The starting design was a 69-residue helical minibinder against the Activator of Hsp90 ATPase homolog 1-like protein from Bacillales. All structures and effects described here were computed, and none was confirmed by experiment.

Target sequence: MHNNSEMKPIEKVVTLHVNKDKVWDAVATSEGIASWWMPNDFEAIPDKSFTLHAGEFGDSPCKVKEVAPKKHLSFDWGKDWEIMFKLEEIDSNTTEFTLIHSGWDDAKQTEFGQPHPVVQPFMNDGWDEIVKVSLPKYLEQL

Starting binder: QLLKLSKEEAELYLNLFRSGGIASIFERMKGSKKARNIIEAIVKAVEDHDLAKNDPETKKIYNGLKKLL

Folding the sequences together gives this model.
Amino acid sequence: MHNNSEMKPIEKVVTLHVNKDKVWDAVATSEGIASWWMPNDFEAIPDKSFTLHAGEFGDSPCKVKEVAPKKHLSFDWGKDWEIMFKLEEIDSNTTEFTLIHSGWDDAKQTEFGQPHPVVQPFMNDGWDEIVKVSLPKYLEQL
Amino acid sequence: QLLKLSKEEAELYLNLFRSGGIASIFERMKGSKKARNIIEAIVKAVEDHDLAKNDPETKKIYNGLKKLL
Repeated sequence: MHNNSEMKPIEKVVTLHVNKDKVWDAVATSEGIASWWMPNDFEAIPDKSFTLHAGEFGDSPCKVKEVAPKKHLSFDWGKDWEIMFKLEEIDSNTTEFTLIHSGWDDAKQTEFGQPHPVVQPFMNDGWDEIVKVSLPKYLEQL
Repeated sequence: QLLKLSKEEAELYLNLFRSGGIASIFERMKGSKKARNIIEAIVKAVEDHDLAKNDPETKKIYNGLKKLL
């Protein structure tokens, strides 16, 4: 199906000098996600609902979609968005991590009425920091 | 250069922070110069325009933003 108002997903790719198992533990556990991204009660169980906690800024409802251990996982975030984490082993000590944030549409608004085109540039800049700085830093400190 | 926000501009930015998703992004970007400049400008505008005086939601967001600085 085609949607003329559909916007491109945000996609961030980083090469991590860490084996695939360690990357999976960082991106598919509540403790890991809380360390490089946001406090949560995530569990890697398909169809399970969870919450992202932004403190004074409130909570976001989520629902786990696909879980393929050590390969990828995805979850719905709010009413329109989907997040996908993908791992590709480059060698035994190097993993490529890809984050995809989809569900952008220039005819849609967030739950608080902000148009998606207004929000996406801020989210794009934030994912750069989270994926390319925070996640590698967390893994390096392990 | 410090940003100076009109009352209307500050209210637009405050509405962005009502979404926890956007707030989580700014929390992780707090070390970036761009993010700090925006947060500082919003905080100053809330103070200059007295936006939190009778608005508990704005006060909550304002307090949260100050913690990021």

Binder helix 2 lay along a largely hydrophobic surface, with Ile22, Ile25 and Phe26 against the target's Val119, Trp127 and Phe122, respectively. Helix 1 reached target Phe112 and Phe122, helix 4 met target Glu56, and all three helices gathered around target Phe57. Each variant was built on the best design so far, called the template.

The R28E variant was predicted to keep its affinity, and the template stayed. In helix 2, Arg28 had hydrogen bonded to the backbone of target Ser35 and Trp37 while lying against Trp36, Trp37 and Ile130. Glutamate retained only a contact with Trp37, which suggests that the arginine's network contributed less than its appearance implied.

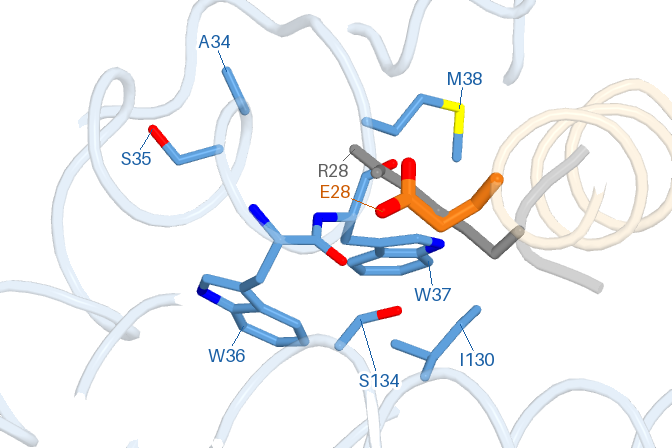
R28E beside target Ser35, Trp36, Trp37 and Ile130, with the old side chain gray, the new one orange and the target's residues blue. Here and below, any dashes link polar atoms that lie close in one sampled model; a bond that most other predictions lack is treated as absent in the text.

M29Y appeared to have no effect on predicted binding and was not adopted. Met29, also in helix 2, had rested on target Asp125, Gly126 and Glu129. The tyrosine variant could not be placed reliably, so the tie says little about whether a ring fits there.

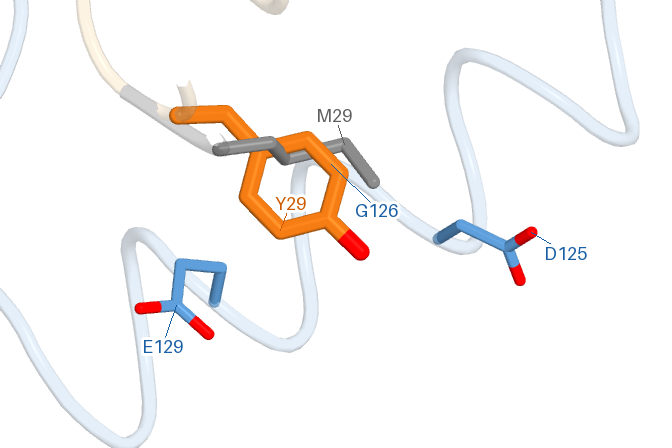
M29Y with target Asp125, Gly126 and Glu129.

For modelled binding, F17L with K67Y was detrimental, and the pair was dropped. Phe17 in helix 1 had touched target Phe57, and Lys67 in helix 4 had formed a salt bridge with target Glu56. The variant's pose was uncertain. Losing either the aromatic pairing or the charge pairing could have mattered, as could the added bulk of tyrosine.

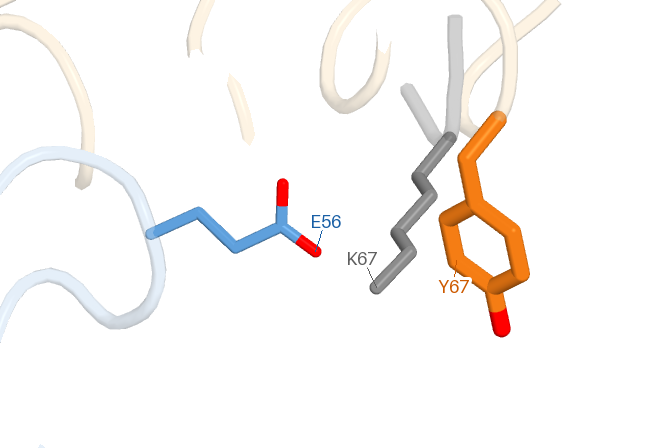
K67Y with target Glu56.

The predicted affinity conferred by G21Q, I25M and K60R exceeded the template's, and all three were carried forward. In helix 2, Gly21 had only grazed target Ser60 and Trp77, whereas glutamine lay against Trp77 and Trp81 and hydrogen bonded to the Trp77 backbone. Met25 kept the isoleucine's contacts with target Met123, Gly126 and Trp127 and added Ile130. In helix 4, Arg60 turned a glancing contact with target Glu56 into a hydrogen bond to its backbone, while Ile61 eased off target Phe57. Longer side chains probably filled unused space, though no single replacement can take the credit.

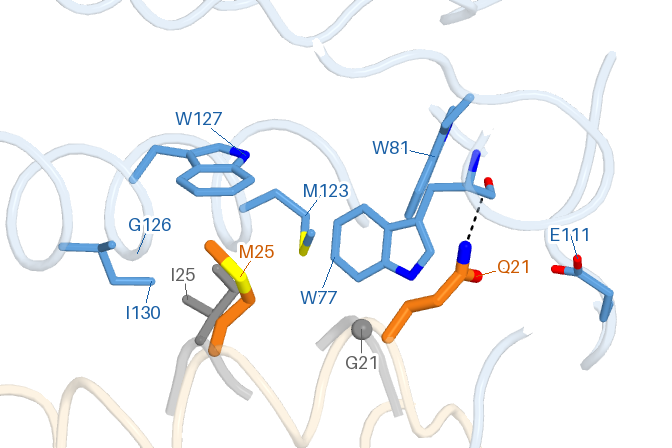
I25M and G21Q among target Trp77, Trp81, Met123, Trp127 and Ile130.

The binder bearing G20P was predicted to engage the target far more tightly, and it became the template. Gly20, at the start of helix 2, had scarcely reached target Ala54, Phe57 and Phe112. Proline nestled against Phe57, Gly58, Asp59 and Phe112. Its ring supplies nonpolar surface and restricts the backbone in a way that suits a helix's first turn, so both filling and stiffening plausibly helped.

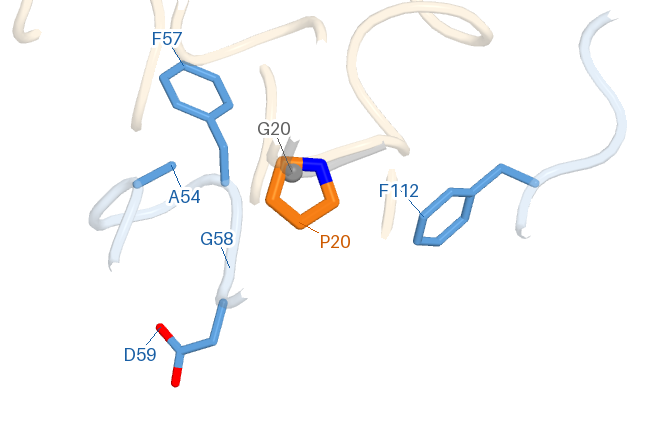
G20P with target Phe57, Gly58, Asp59 and Phe112.

The variant with P20A and F26E lost much of its predicted affinity and was discarded. It gave up the proline's fit against target residues 57 to 59 and Phe112, and put a charge where binder Phe26 had met target Phe122. Either could be costly on a nonpolar surface, but no dependable pose emerged to show the new contacts.

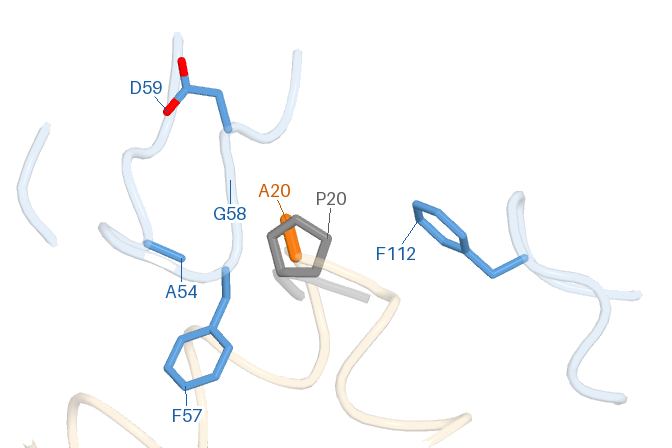
P20A with target Phe57, Gly58, Asp59 and Phe112.

Together, L16F, R28A, I42T and D50G appeared to improve computed binding, and they entered the template. Leu16 in helix 1 had by now only brushed target Gln114, while phenylalanine covered Gln114, Val118 and Phe122. Ala28 shed the arginine's hydrogen bonds and kept only target Ile130. Binder positions 42, in helix 3, and 50, in a loop, made no lasting contact before or after. Elsewhere, binder Ile22 gained target Gln114 and Pro20 lost target Phe57. The new aromatic ring is the likeliest contributor, although it was not tested alone.

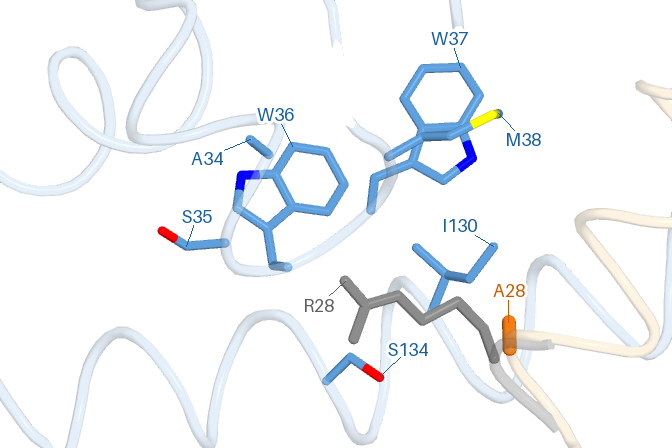
R28A with target Ser35, Trp36, Trp37 and Ile130.

The affinity expected from F16V with A23F trailed the template's by a wide margin, so neither was kept. Val16 held target Phe122 but no longer reached Gln114 or Val118. Phe23 in helix 2 touched target Phe57, as alanine already had. Binder Phe17 lost that same residue and Arg18 and Ser19 left target Phe112, although binder Tyr13, Pro20 and Ser24 picked up contacts. One reading is that valine left a gap while the larger residue at 23 nudged the binder out of position.

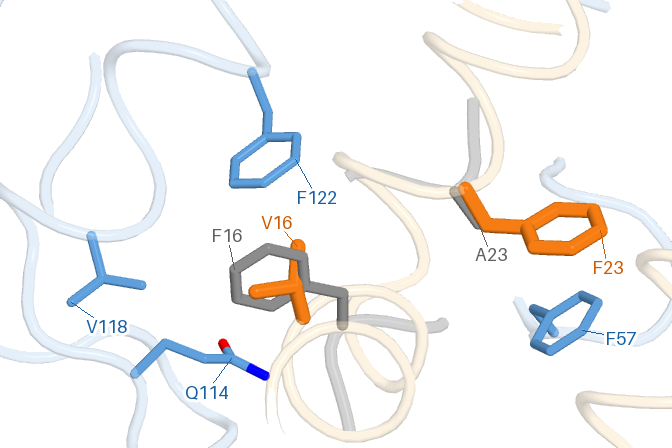
F16V and A23F with target Phe57, Gln114, Val118 and Phe122.

The binder bearing Y13F, F17I, I22A and E27F engaged the target far less tightly in the prediction and was set aside. Position 13 in helix 1 had no steady contact either way, and Ile17 still met target Phe57. Ala22, however, lost the isoleucine's hold on target Gln114 and Val119 and merely skimmed Met123. Phe27 in helix 2 reached target Met38 and Pro39, where glutamate had no stable partner. Binder Phe16 shifted from target Val118 toward Val119, trading its packing against Gln114 for a backbone hydrogen bond, and binder Arg18 lost target Phe112. Hollowing out position 22 may have unsettled the interface, but the replacements cannot be separated.

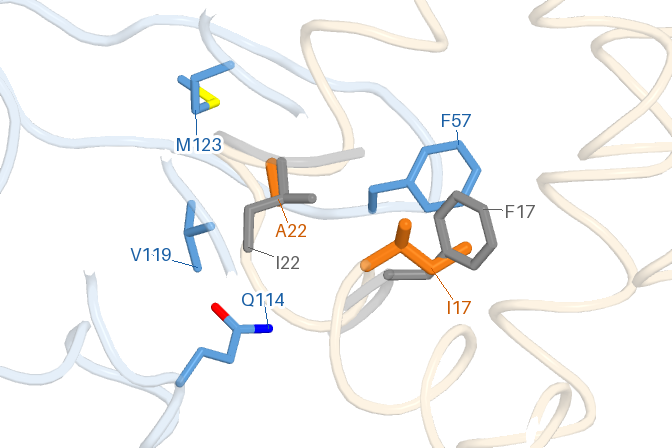
I22A and F17I with target Phe57, Gln114, Val119 and Met123.

The Q21L variant lost predicted affinity, so glutamine stayed. Leucine still lay against target Trp77 and Trp81 and added Ser60, but could not hydrogen bond to the Trp77 backbone. The missing bond or leucine's branched shape could each have accounted for the loss.

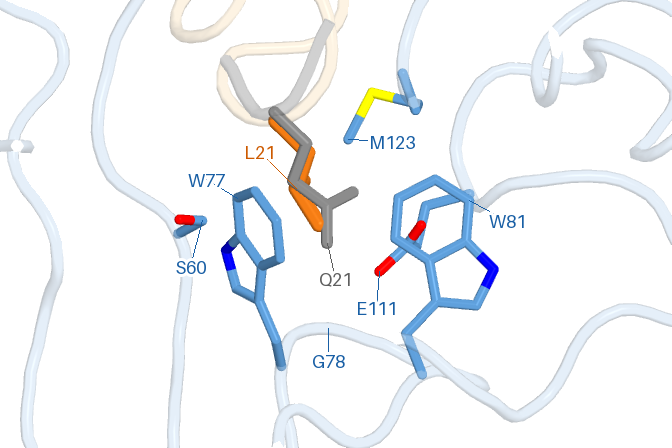
Q21L with target Ser60, Trp77 and Trp81.

K67E appeared to leave modelled binding unchanged, and lysine was retained. The replacement turned a salt bridge with target Glu56 into two neighboring negative charges. Tolerance of that reversal suggests the bridge was worth little, as is common for pairs exposed to water. It also points to Leu17 or the tyrosine itself, more than the lost charge, in the earlier F17L and K67Y result.

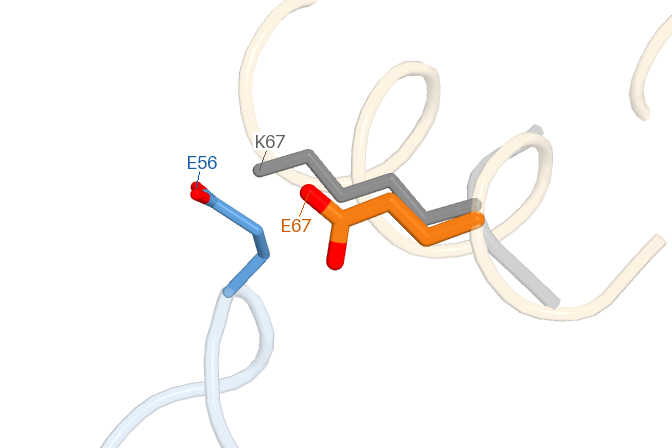
K67E with target Glu56.

For predicted binding, P20L with M29K was strongly detrimental, and both were rejected. Pro20 had fitted against target Gly58, Asp59 and Phe112, and Met29 against Asp125, Gly126 and Glu129. Lysine might seem suited to those last two acids, but the variant had no trustworthy pose. Both variants that removed the proline fared very poorly, consistent with its importance, though each carried a second replacement.

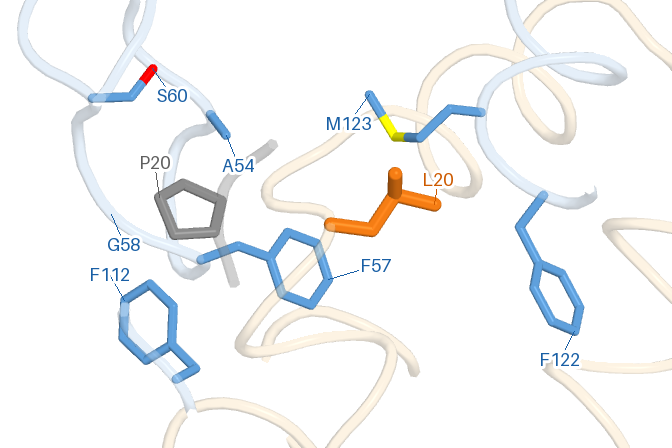
P20L, laid onto the earlier design's pose, with target Phe57, Gly58 and Phe112.

The computed affinity conferred by Q21M roughly equaled that of the template, which stayed in place. Like leucine, methionine touched target Ser60, Trp77 and Trp81 without the glutamine's hydrogen bond. That bond therefore seems dispensable. Glutamine and methionine share a long, flexible chain, which may settle against the tryptophans more easily than leucine does.

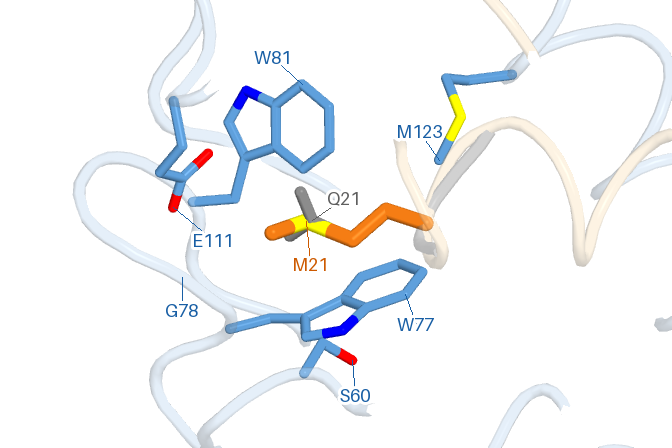
Q21M with target Ser60, Trp77 and Trp81.

The binder bearing S19N and S32K was predicted to engage the target more tightly, and it became the template. Both positions sat in loops flanking helix 2. Asn19 preserved the serine's contact with target Phe112 and added a hydrogen bond to Gln114. Lys32 formed a salt bridge with target Glu129, where serine had lacked a steady partner. Binder Asn15 also gained a hydrogen bond to the target's Phe112 backbone. Any of these polar links could have contributed.

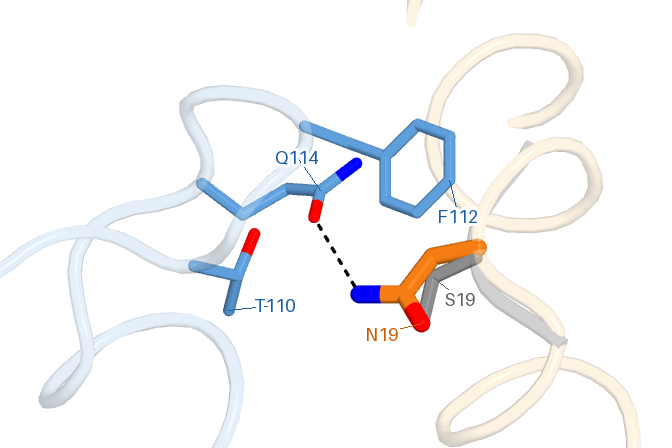
S19N with target Thr110, Phe112 and Gln114.

The I61V variant kept its predicted affinity and was not taken forward. Both side chains at this helix 4 position made only marginal contact with target Phe57, so removing a methyl group presumably cost little. A new hydrogen bond from binder Asn19 to target Thr110 brought no evident gain.

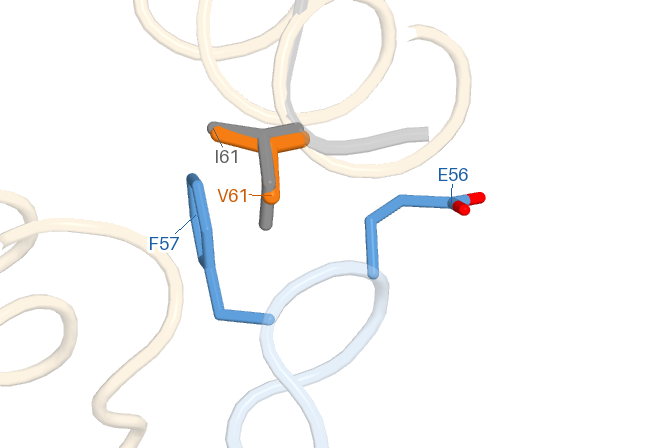
I61V with target Glu56 and Phe57.

L2V, K4N and E27K together appeared to have no effect on computed binding, leaving the template unchanged. Positions 2 and 4, in the binder's N-terminal loop, had no steady target contact in either form. Glu27 had hardly reached target Ala54, whereas lysine hydrogen bonded to its backbone and leaned on Phe57. Binder Met29 also regained target Glu129. These added contacts do not explain the tie.

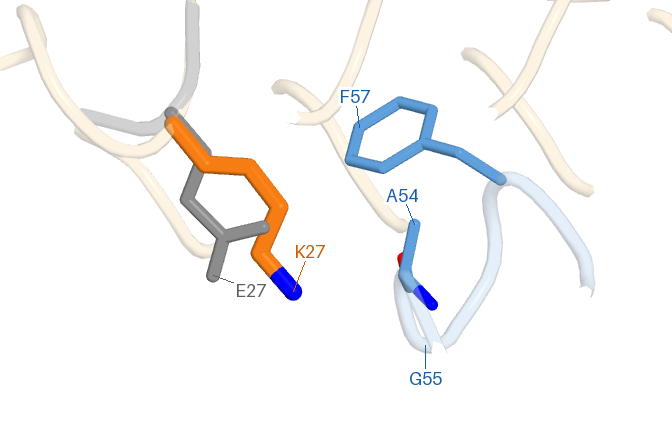
E27K with target Ala54, Gly55 and Phe57.

The best design overall was the template established by S19N and S32K, which also carried L16F, G20P, G21Q, I25M, R28A, I42T, D50G and K60R. It was predicted to bind far better than the start, with a confidently modelled interface.

Final binder: QLLKLSKEEAELYLNFFRNPQIASMFEAMKGKKKARNIIEATVKAVEDHGLAKNDPETKRIYNGLKKLL

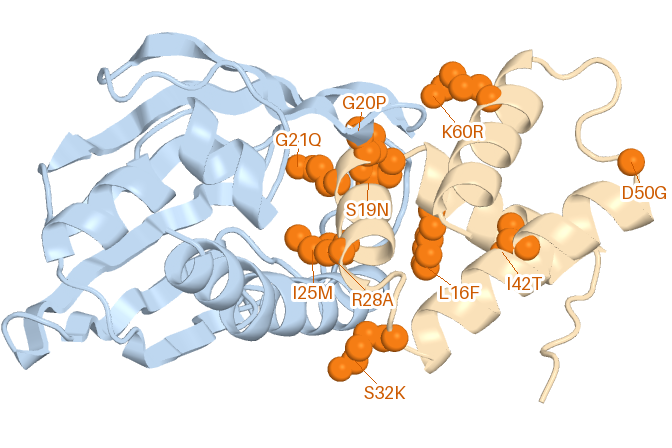
The whole final complex, with the target pale blue, the binder pale orange and the side chains that differ from the start as orange spheres.

For this target, the predictions favor a closely fitted, mostly nonpolar helix 2. The clearest preference is proline at binder position 20, against target Gly58, Asp59 and Phe112. Position 21 suits a long, flexible side chain, glutamine or methionine, beside target Trp77 and Trp81. With less certainty, because they were changed in groups, the results support binder Phe16 and Phe26 on target Phe122, Ile22 on Val119, Met25 near Trp127, and Phe17 and a small Ala23 on Phe57. Around that core, they favor polar partners for target Gln114 and Glu129, here Asn19 and Lys32.

Binder positions 28, 61 and 67 tolerated change, so a modelled hydrogen bond or salt bridge alone is weak grounds for keeping a residue. The predictions argue against leucine at 21 and, from combined replacements, against removing Pro20, shrinking 16, 17 or 22, enlarging 23, or placing an acid at 26.